The starting design is a 64-residue minibinder for a substrate-binding domain-containing protein from Serratia. Everything said here about binding, from the structures to the outcomes, comes from computer prediction and has not been measured.

Target: MAAAQDINIDGYRAGEEIAGLLIEQGHRRFGYMKGPDTQSSHLLRMEGYRDRLITSGFQLDRVLTAGHYDRQRGFQLMSEYLQATPESERVEALFCENDVLALGALEALRQVTPSSAMAVVGFDDIDEAGSANWALTSYSQRIDRLVEEALNRLLDNRTTADGAWRHGELRVRRSHLGEKQA

Starting design: HRRPLTEEEYDEGMRVLHLAQRELARMQESAARATGASPATKRRSAAEIAYLESLIRRLKEVLS

Backbone model:
Amino acid sequence: MAAAQDINIDGYRAGEEIAGLLIEQGHRRFGYMKGPDTQSSHLLRMEGYRDRLITSGFQLDRVLTAGHYDRQRGFQLMSEYLQATPESERVEALFCENDVLALGALEALRQVTPSSAMAVVGFDDIDEAGSANWALTSYSQRIDRLVEEALNRLLDNRTTADGAWRHGELRVRRSHLGEKQA
Amino acid sequence: HRRPLTEEEYDEGMRVLHLAQRELARMQESAARATGASPATKRRSAAEIAYLESLIRRLKEVLS
């Protein structure tokens, strides 16, 4: 008998969904901003993102590595990238491993290159992501569904067969469009 | 009364509990910082926090 799936979010599929959204918007050059390797390597978000890009005929063009999941780190790293990279060579879309990094990246875009267009997508769906100021497209993990599945197994000795609890929700706003700061 | 948990069930339940507690803390911190959120967003966040709190309480009871 196969063991029941571990109660966890499918980060690989989340990465695939985000890549799919960005491809559908027509972006052709793609980046990823990751957190520290010790945490990032366990999420599988970058792997799903990269693999979906590859199977769709693209590639992961740039990986930017932050030392922390920190808003200032996201701002600094993006500012450095923008200053070092001519506009014609920049990625068109960036998946940031969480919203804190994504908000830092958006701040840098506004300050360093307000006339350019770069799409940014985050992860977590923190309350600030949905503010009118940011309109950050972000992936919500739906941890409540994971707890519901745990309770279902512990109380009723049942396993939800389709694994729907492993999937969060991509909250589509505007930041994935790559609109210029107007 | 509920059946005894296997070691595997207990371990998985504890892992999910810790994950949920971490998420709850994040949601509470995010809500406290959300100065630009609409009243509707604030109500939704409060309701989501309350629901996750209730799920965590039930999970703790089952694991105790």

The binder lays two helices against the target helix that runs from Ile143 to Leu155. Its Val16, Leu19, Leu55, Leu59 and Val62 meet a largely hydrophobic stripe there, while its Ser30 and Ser45 hydrogen-bond to the target's Asp127 farther along the interface. Each design is compared with the reference, the best design so far, which is initially this one.

## Design 1: position 62

Q: The binder's Val62, in the second helix, rests on the target's Leu154 and Leu155. What does Val62 to Ile do?

A: The mutation is predicted to be neutral. Isoleucine keeps the same partners, though the binder's Leu5 loses touch with Leu154. The patch seems to accept either branched hydrophobic side chain. The reference stays.

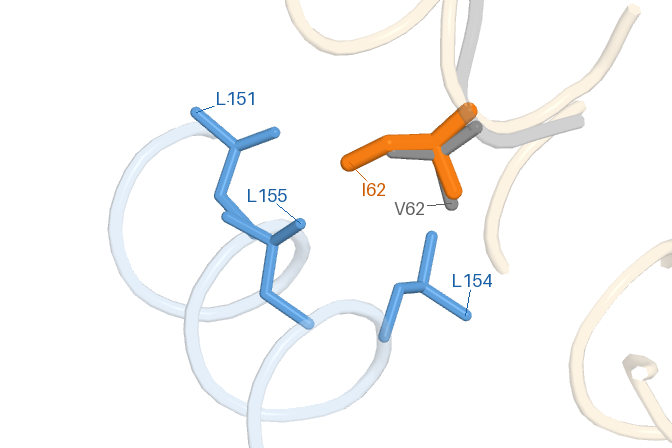
Val62 to Ile beside target Leu151, Leu154 and Leu155, with the old side chain gray, the new one orange and target residues blue. Dashes in these pictures mark polar contacts in a single prediction; the text goes by what most predictions agree on, which may be fewer bonds.

## Design 2: position 2

Q: Arg2, in the binder's opening loop, only grazes the target's Leu155. How does Arg2 to Ile fare?

A: The modelled interaction is essentially unchanged, and the mutation is left behind. Ile2 finds no lasting partner, so this position probably contributes little with either residue.

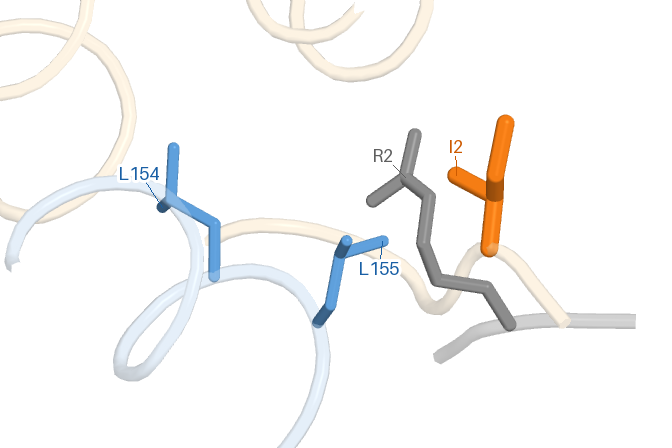
Arg2 to Ile near target Leu154 and Leu155.

## Design 3: position 9

Q: Glu9, in the binder's first helix, lies against the target's Leu154. What follows from Glu9 to Gly?

A: The predicted effect is neutral, so Glu9 stays. Glycine hardly reaches Leu154. At the target's Arg153, the binder's Arg3 loses a backbone hydrogen bond while its Glu12 gains a salt bridge, changes that may offset each other.

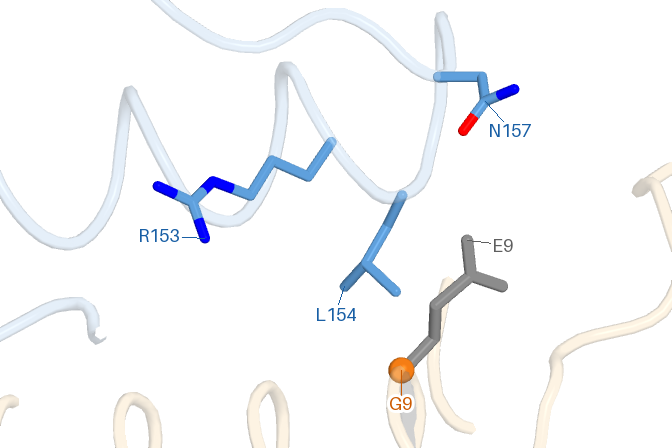
Glu9 to Gly with target Arg153, Leu154 and Asn157.

## Design 4: position 45

Q: The binder's Ser45, in the second helix, hydrogen-bonds to the target's Asp127. What happens with Ser45 to Leu?

A: The modelled interaction gets weaker, and the reference keeps its serine. Leucine sits against Asp127 without the hydrogen bond, and the binder's Arg26 loses contact with the target's Asp124. Covering a carboxylate with hydrocarbon while removing its polar partner is the likely cost.

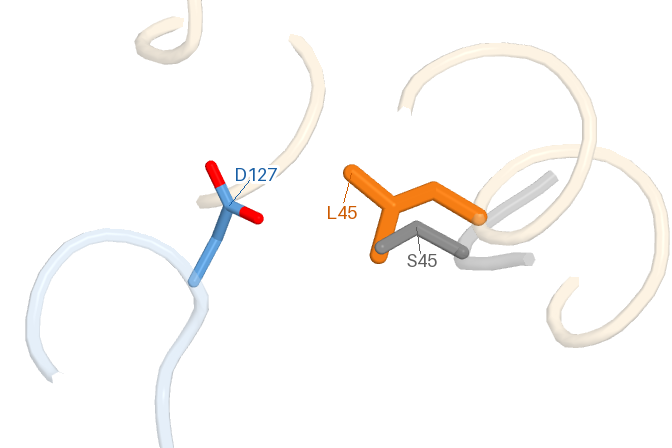
Ser45 to Leu next to target Asp127.

## Design 5: position 12

Q: The binder's Glu12, in the first helix, touches the target's Ile7 and hydrogen-bonds to its backbone, close to the like charge of Asp6. What comes of Glu12 to Met?

A: It is predicted to be neutral and is not kept. Methionine lies against the target's Ile7, Ala150, Arg153 and Leu154, and the charge repulsion disappears. However, the hydrogen bond goes too, as does the contact between binder Leu19 and target Ile143. Gains and losses plausibly balance.

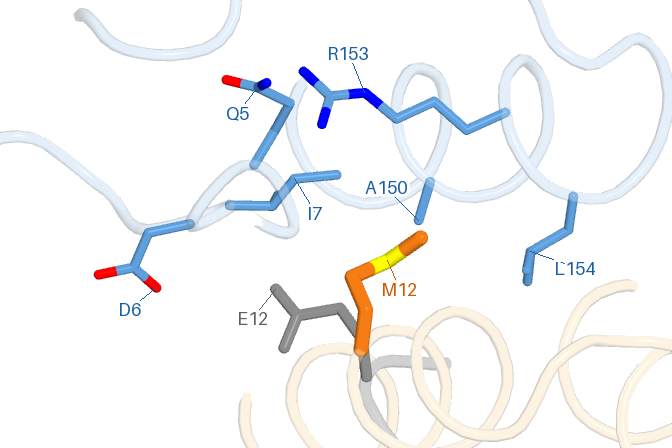
Glu12 to Met among target Asp6, Ile7, Ala150, Arg153 and Leu154.

## Design 6: positions 15 and 55

Q: In the binder's first helix, Arg15 hydrogen-bonds to the backbone of target Ile7. In the second, Leu55 covers target Asp144, Val147 and Glu148. How do Arg15 to Phe and Leu55 to Asn do together?

A: The pair is predicted to be deleterious, and both are dropped. Phe15 touches the target's Asn8 but cannot make arginine's hydrogen bond, while polar Asn55 lies on hydrophobic Val147 and Leu151. The binder's Leu19 and Tyr51 also lose contact with Ile143 and Asp144, respectively. Either mutation could be responsible.

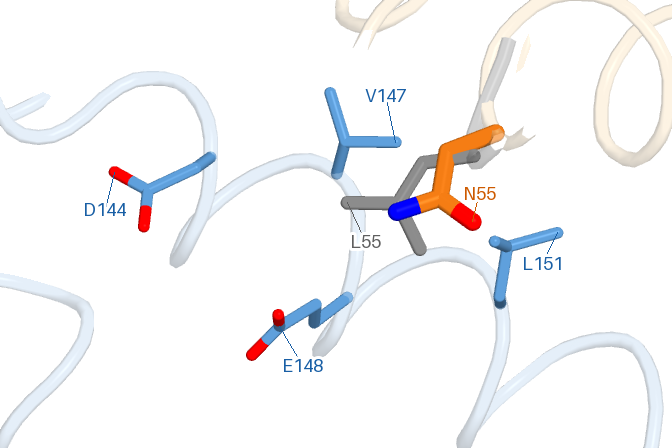
Leu55 to Asn with target Asp144, Val147, Glu148 and Leu151.

## Design 7: positions 23 and 26

Q: Along the binder's first helix, Glu23 meets target Ile143 and Arg26 meets target Asp124. What is the effect of Glu23 to Pro with Arg26 to Leu?

A: Together they leave the modelled interaction about where it was, and the reference stands. Pro23 still touches Ile143, while Leu26 only brushes the target around Asp124. The binder's Ser30 gains a hydrogen bond to the Glu128 backbone, its Glu12 trades the Ile7 hydrogen bond for a salt bridge with Arg153, and its Leu19 leaves Ile143. Proline usually strains a helix, so compensation may be hiding a cost.

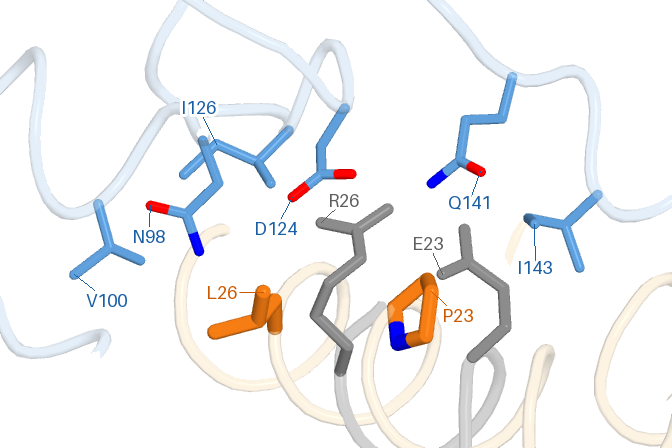
Glu23 to Pro and Arg26 to Leu near target Asn98, Val100, Asp124, Ile126 and Ile143.

## Design 8: position 59

Q: Leu59, in the binder's second helix, sits on the target's Val147 and Leu151. Where does Leu59 to Met lead?

A: The prediction is again neutral, and leucine remains. Methionine holds those contacts and extends to Ala150 and Leu154, while the binder's Glu9 comes off Leu154. Both hydrophobic side chains appear to suit this surface, and longer reach brings no net gain.

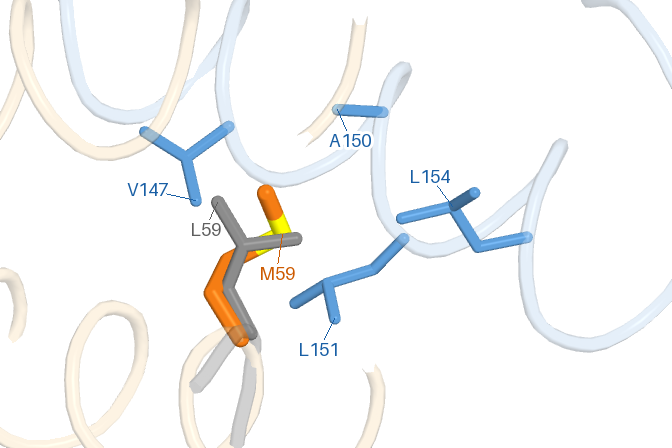
Leu59 to Met against target Val147, Ala150, Leu151 and Leu154.

## Design 9: position 52

Q: The binder's Leu52, also in the second helix, makes only glancing contact with target Asp144 and Val147. What about Leu52 to His?

A: This mutation is predicted to be deleterious and is discarded. Histidine settles against Asp144, but binder Arg26 loses its packing on Asp124, and binder Tyr51 its packing on Glu148. A rigid, polar ring may disturb how the helices sit, even from a position that has little direct contact.

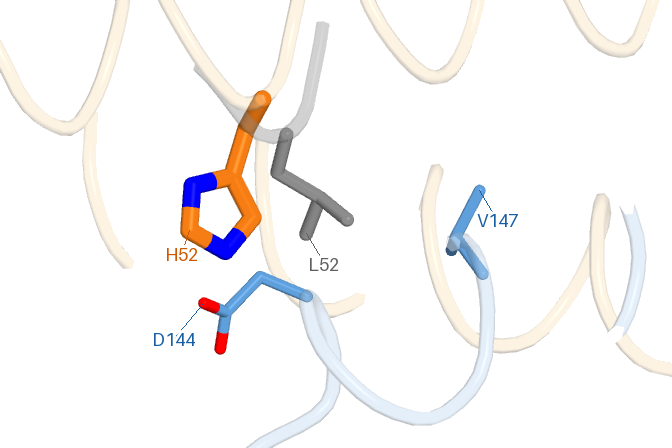
Leu52 to His beside target Asp144 and Val147.

## Design 10: position 9

Q: The binder's Glu9 still rests on target Leu154. What does Glu9 to Asn bring?

A: The modelled interaction gets neither stronger nor weaker, so the reference is retained. Asparagine only skims the target's Leu154 and Asn157. The binder's Leu63 replaces its Leu5 against Leu154, and its Arg3 loses the hydrogen bond to the Arg153 backbone. As with glycine, the result suggests that Glu9's contact is dispensable.

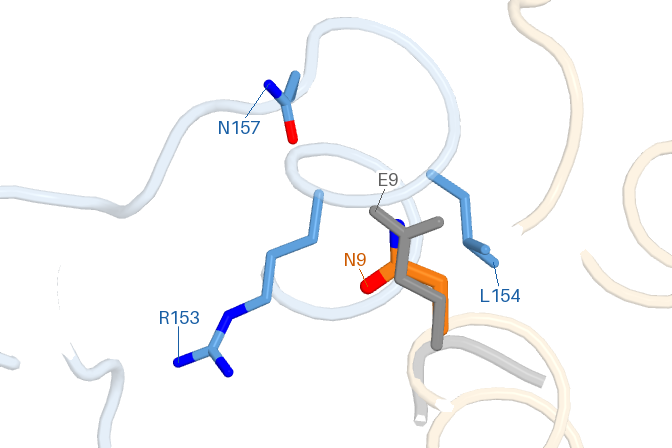
Glu9 to Asn with target Arg153, Leu154 and Asn157.

## Design 11: positions 16 and 59

Q: The binder's Val16, in the first helix, nestles against target Ile7, Val147 and Ala150, and its Leu59 covers Val147 and Leu151. What happens with Val16 to Ile plus Leu59 to Lys?

A: The modelled interaction gets much weaker, and neither is kept. The binder can no longer be placed reliably, so there are no new contacts to read. Lysine would bring charge onto a hydrophobic surface that accepts leucine and methionine, which makes it a natural suspect. Isoleucine could also crowd its site, and this design cannot separate the two.

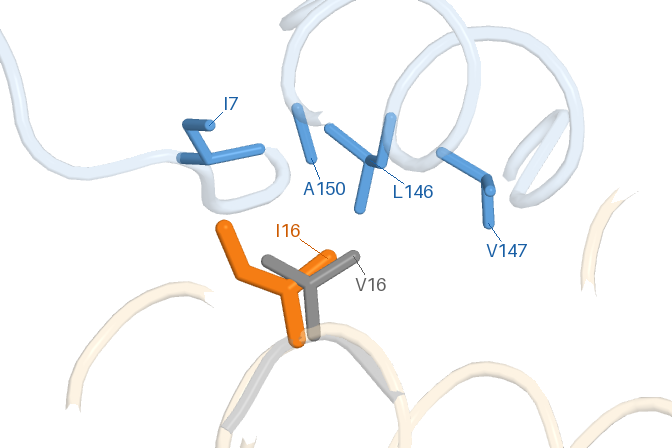
Val16 to Ile, with the variant laid onto the reference's pose, among target Ile7, Leu146, Val147 and Ala150.

## Design 12: positions 12 and 41

Q: The binder's Glu12 contacts target Ile7 near the negative Asp6, while its Thr41, in the second helix, has no consistent partner. How do Glu12 to Tyr and Thr41 to Leu fare?

A: The combination is predicted to be beneficial and becomes the reference. Tyr12 lies against the target's Ile7, Ala150, Arg153 and Leu154, and Leu41 reaches Gly130. Binder Val16 and Leu19 gain contact with Leu146, and Leu19 with Ile7, although Arg3 and Arg15 lose their hydrogen bonds to the target backbone. Broader packing and relief of repulsion may explain the gain, but neither mutation can claim it alone.

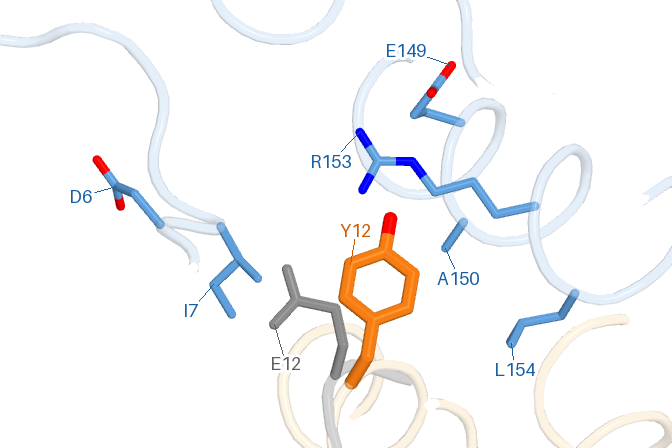
Glu12 to Tyr among target Asp6, Ile7, Ala150, Arg153 and Leu154.

## Design 13: position 19

Q: In this reference, Leu19 of the binder's first helix touches the target's Ile7, Ile143 and Leu146. What results from Leu19 to Arg?

A: The modelled interaction gets stronger, and this design takes over as the reference. Arginine gives up Ile7 and Leu146, keeps Ile143 and hydrogen-bonds to the target's Gln141. It probably suits the border of the hydrophobic stripe, where its carbon chain can pack while its charged tip reaches a polar partner.

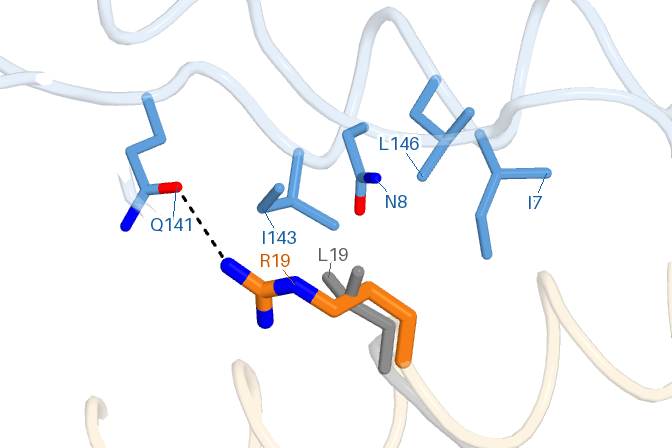
Leu19 to Arg with target Ile7, Gln141, Ile143 and Leu146.

## Design 14: position 12

Q: The binder's Tyr12 now lies against target Gln5, Ile7, Ala150 and Arg153. What does Tyr12 to Met do here?

A: It is predicted to be strongly deleterious, so tyrosine stays. Methionine keeps Ala150 and Arg153 and touches Ala3, Ala4 and Leu154, but leaves Gln5 and Ile7. The binder's Arg15 loses its hold on both of those, and its Val16 comes off Leu146.

The ring may help seat the target's N-terminal segment. Methionine only matches glutamate in design 5, so being hydrophobic seems insufficient at this position.

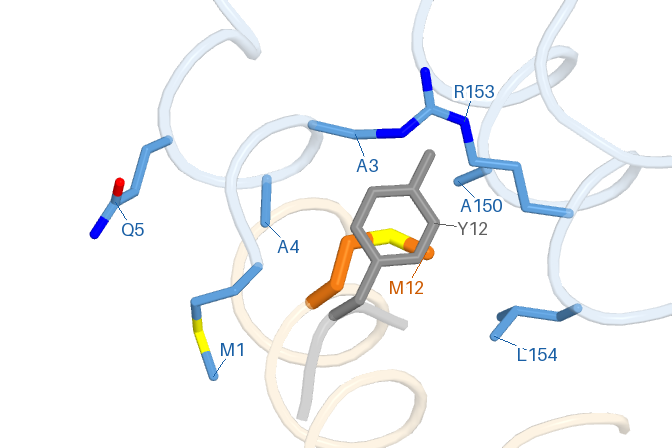
Tyr12 to Met with target Ala3, Ala4, Gln5, Ala150, Arg153 and Leu154.

## Design 15: positions 15 and 63

Q: The binder's Arg15 now hydrogen-bonds to the backbone of target Gln5 and leans on Ile7, while Leu63, at the end of the second helix, scarcely meets target Leu154. What follows from Arg15 to Ile with Leu63 to Arg?

A: The modelled interaction becomes far weaker, and the reference is unchanged. Ile15 touches Ile7 but offers no side-chain hydrogen bond, and Arg63 has no stable target contact. Binder Tyr12 leaves Gln5 and gains Leu154, while Val16 loses Ile7 and Leu5 loses Leu154. Both this design and design 6 hint that Arg15 matters, but each carries another mutation that could be the cause.

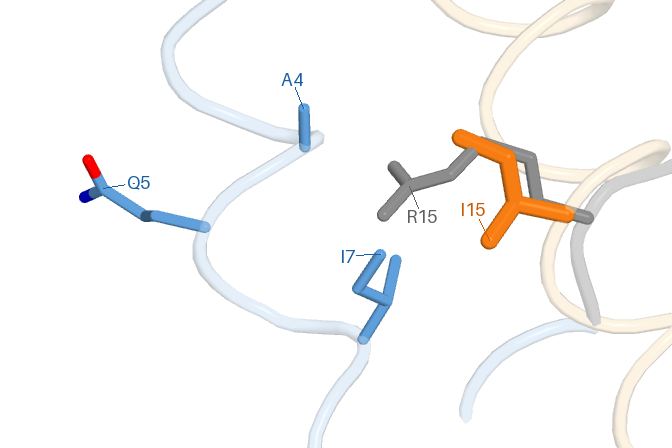
Arg15 to Ile beside target Ala4, Gln5 and Ile7.

## What the target wants

The best design overall is design 13, carrying Glu12 to Tyr, Thr41 to Leu and Leu19 to Arg. Its predicted interaction is far stronger than the starting design's, and its interface is modelled with confidence.

Final design: HRRPLTEEEYDYGMRVLHRAQRELARMQESAARATGASPALKRRSAAEIAYLESLIRRLKEVLS

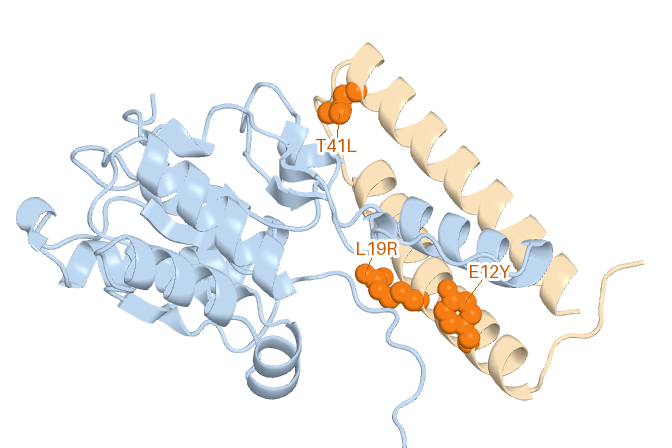
The final complex, with the target pale blue, the binder pale orange and the side chains that differ from the start as orange spheres.

The predictions favor hydrophobic side chains at binder positions 16, 55, 59 and 62, covering the target's Val147, Ala150, Leu151 and Leu154. Methionine is tolerated at 59 and isoleucine at 62. Near the target's Gln5 and Ile7, they favor tyrosine over methionine at 12 and, less certainly, arginine at 15. Leu41 belongs to the favored design, though its own contribution is unknown.

Around that core, the predictions favor polar groups with partners: binder Arg19 with target Gln141, and binder Ser45 with target Asp127. The final model also shows salt bridges from binder Arg44 to Asp125 and from binder Glu48 to Arg171, which no mutation tests. Positions 2 and 9 appear permissive.

The predictions argue against leucine at 45, histidine at 52 and giving up the ring at 12. On the evidence of paired mutations only, they also discourage polar or charged residues at 55 and 59, and hydrophobic replacements for Arg15.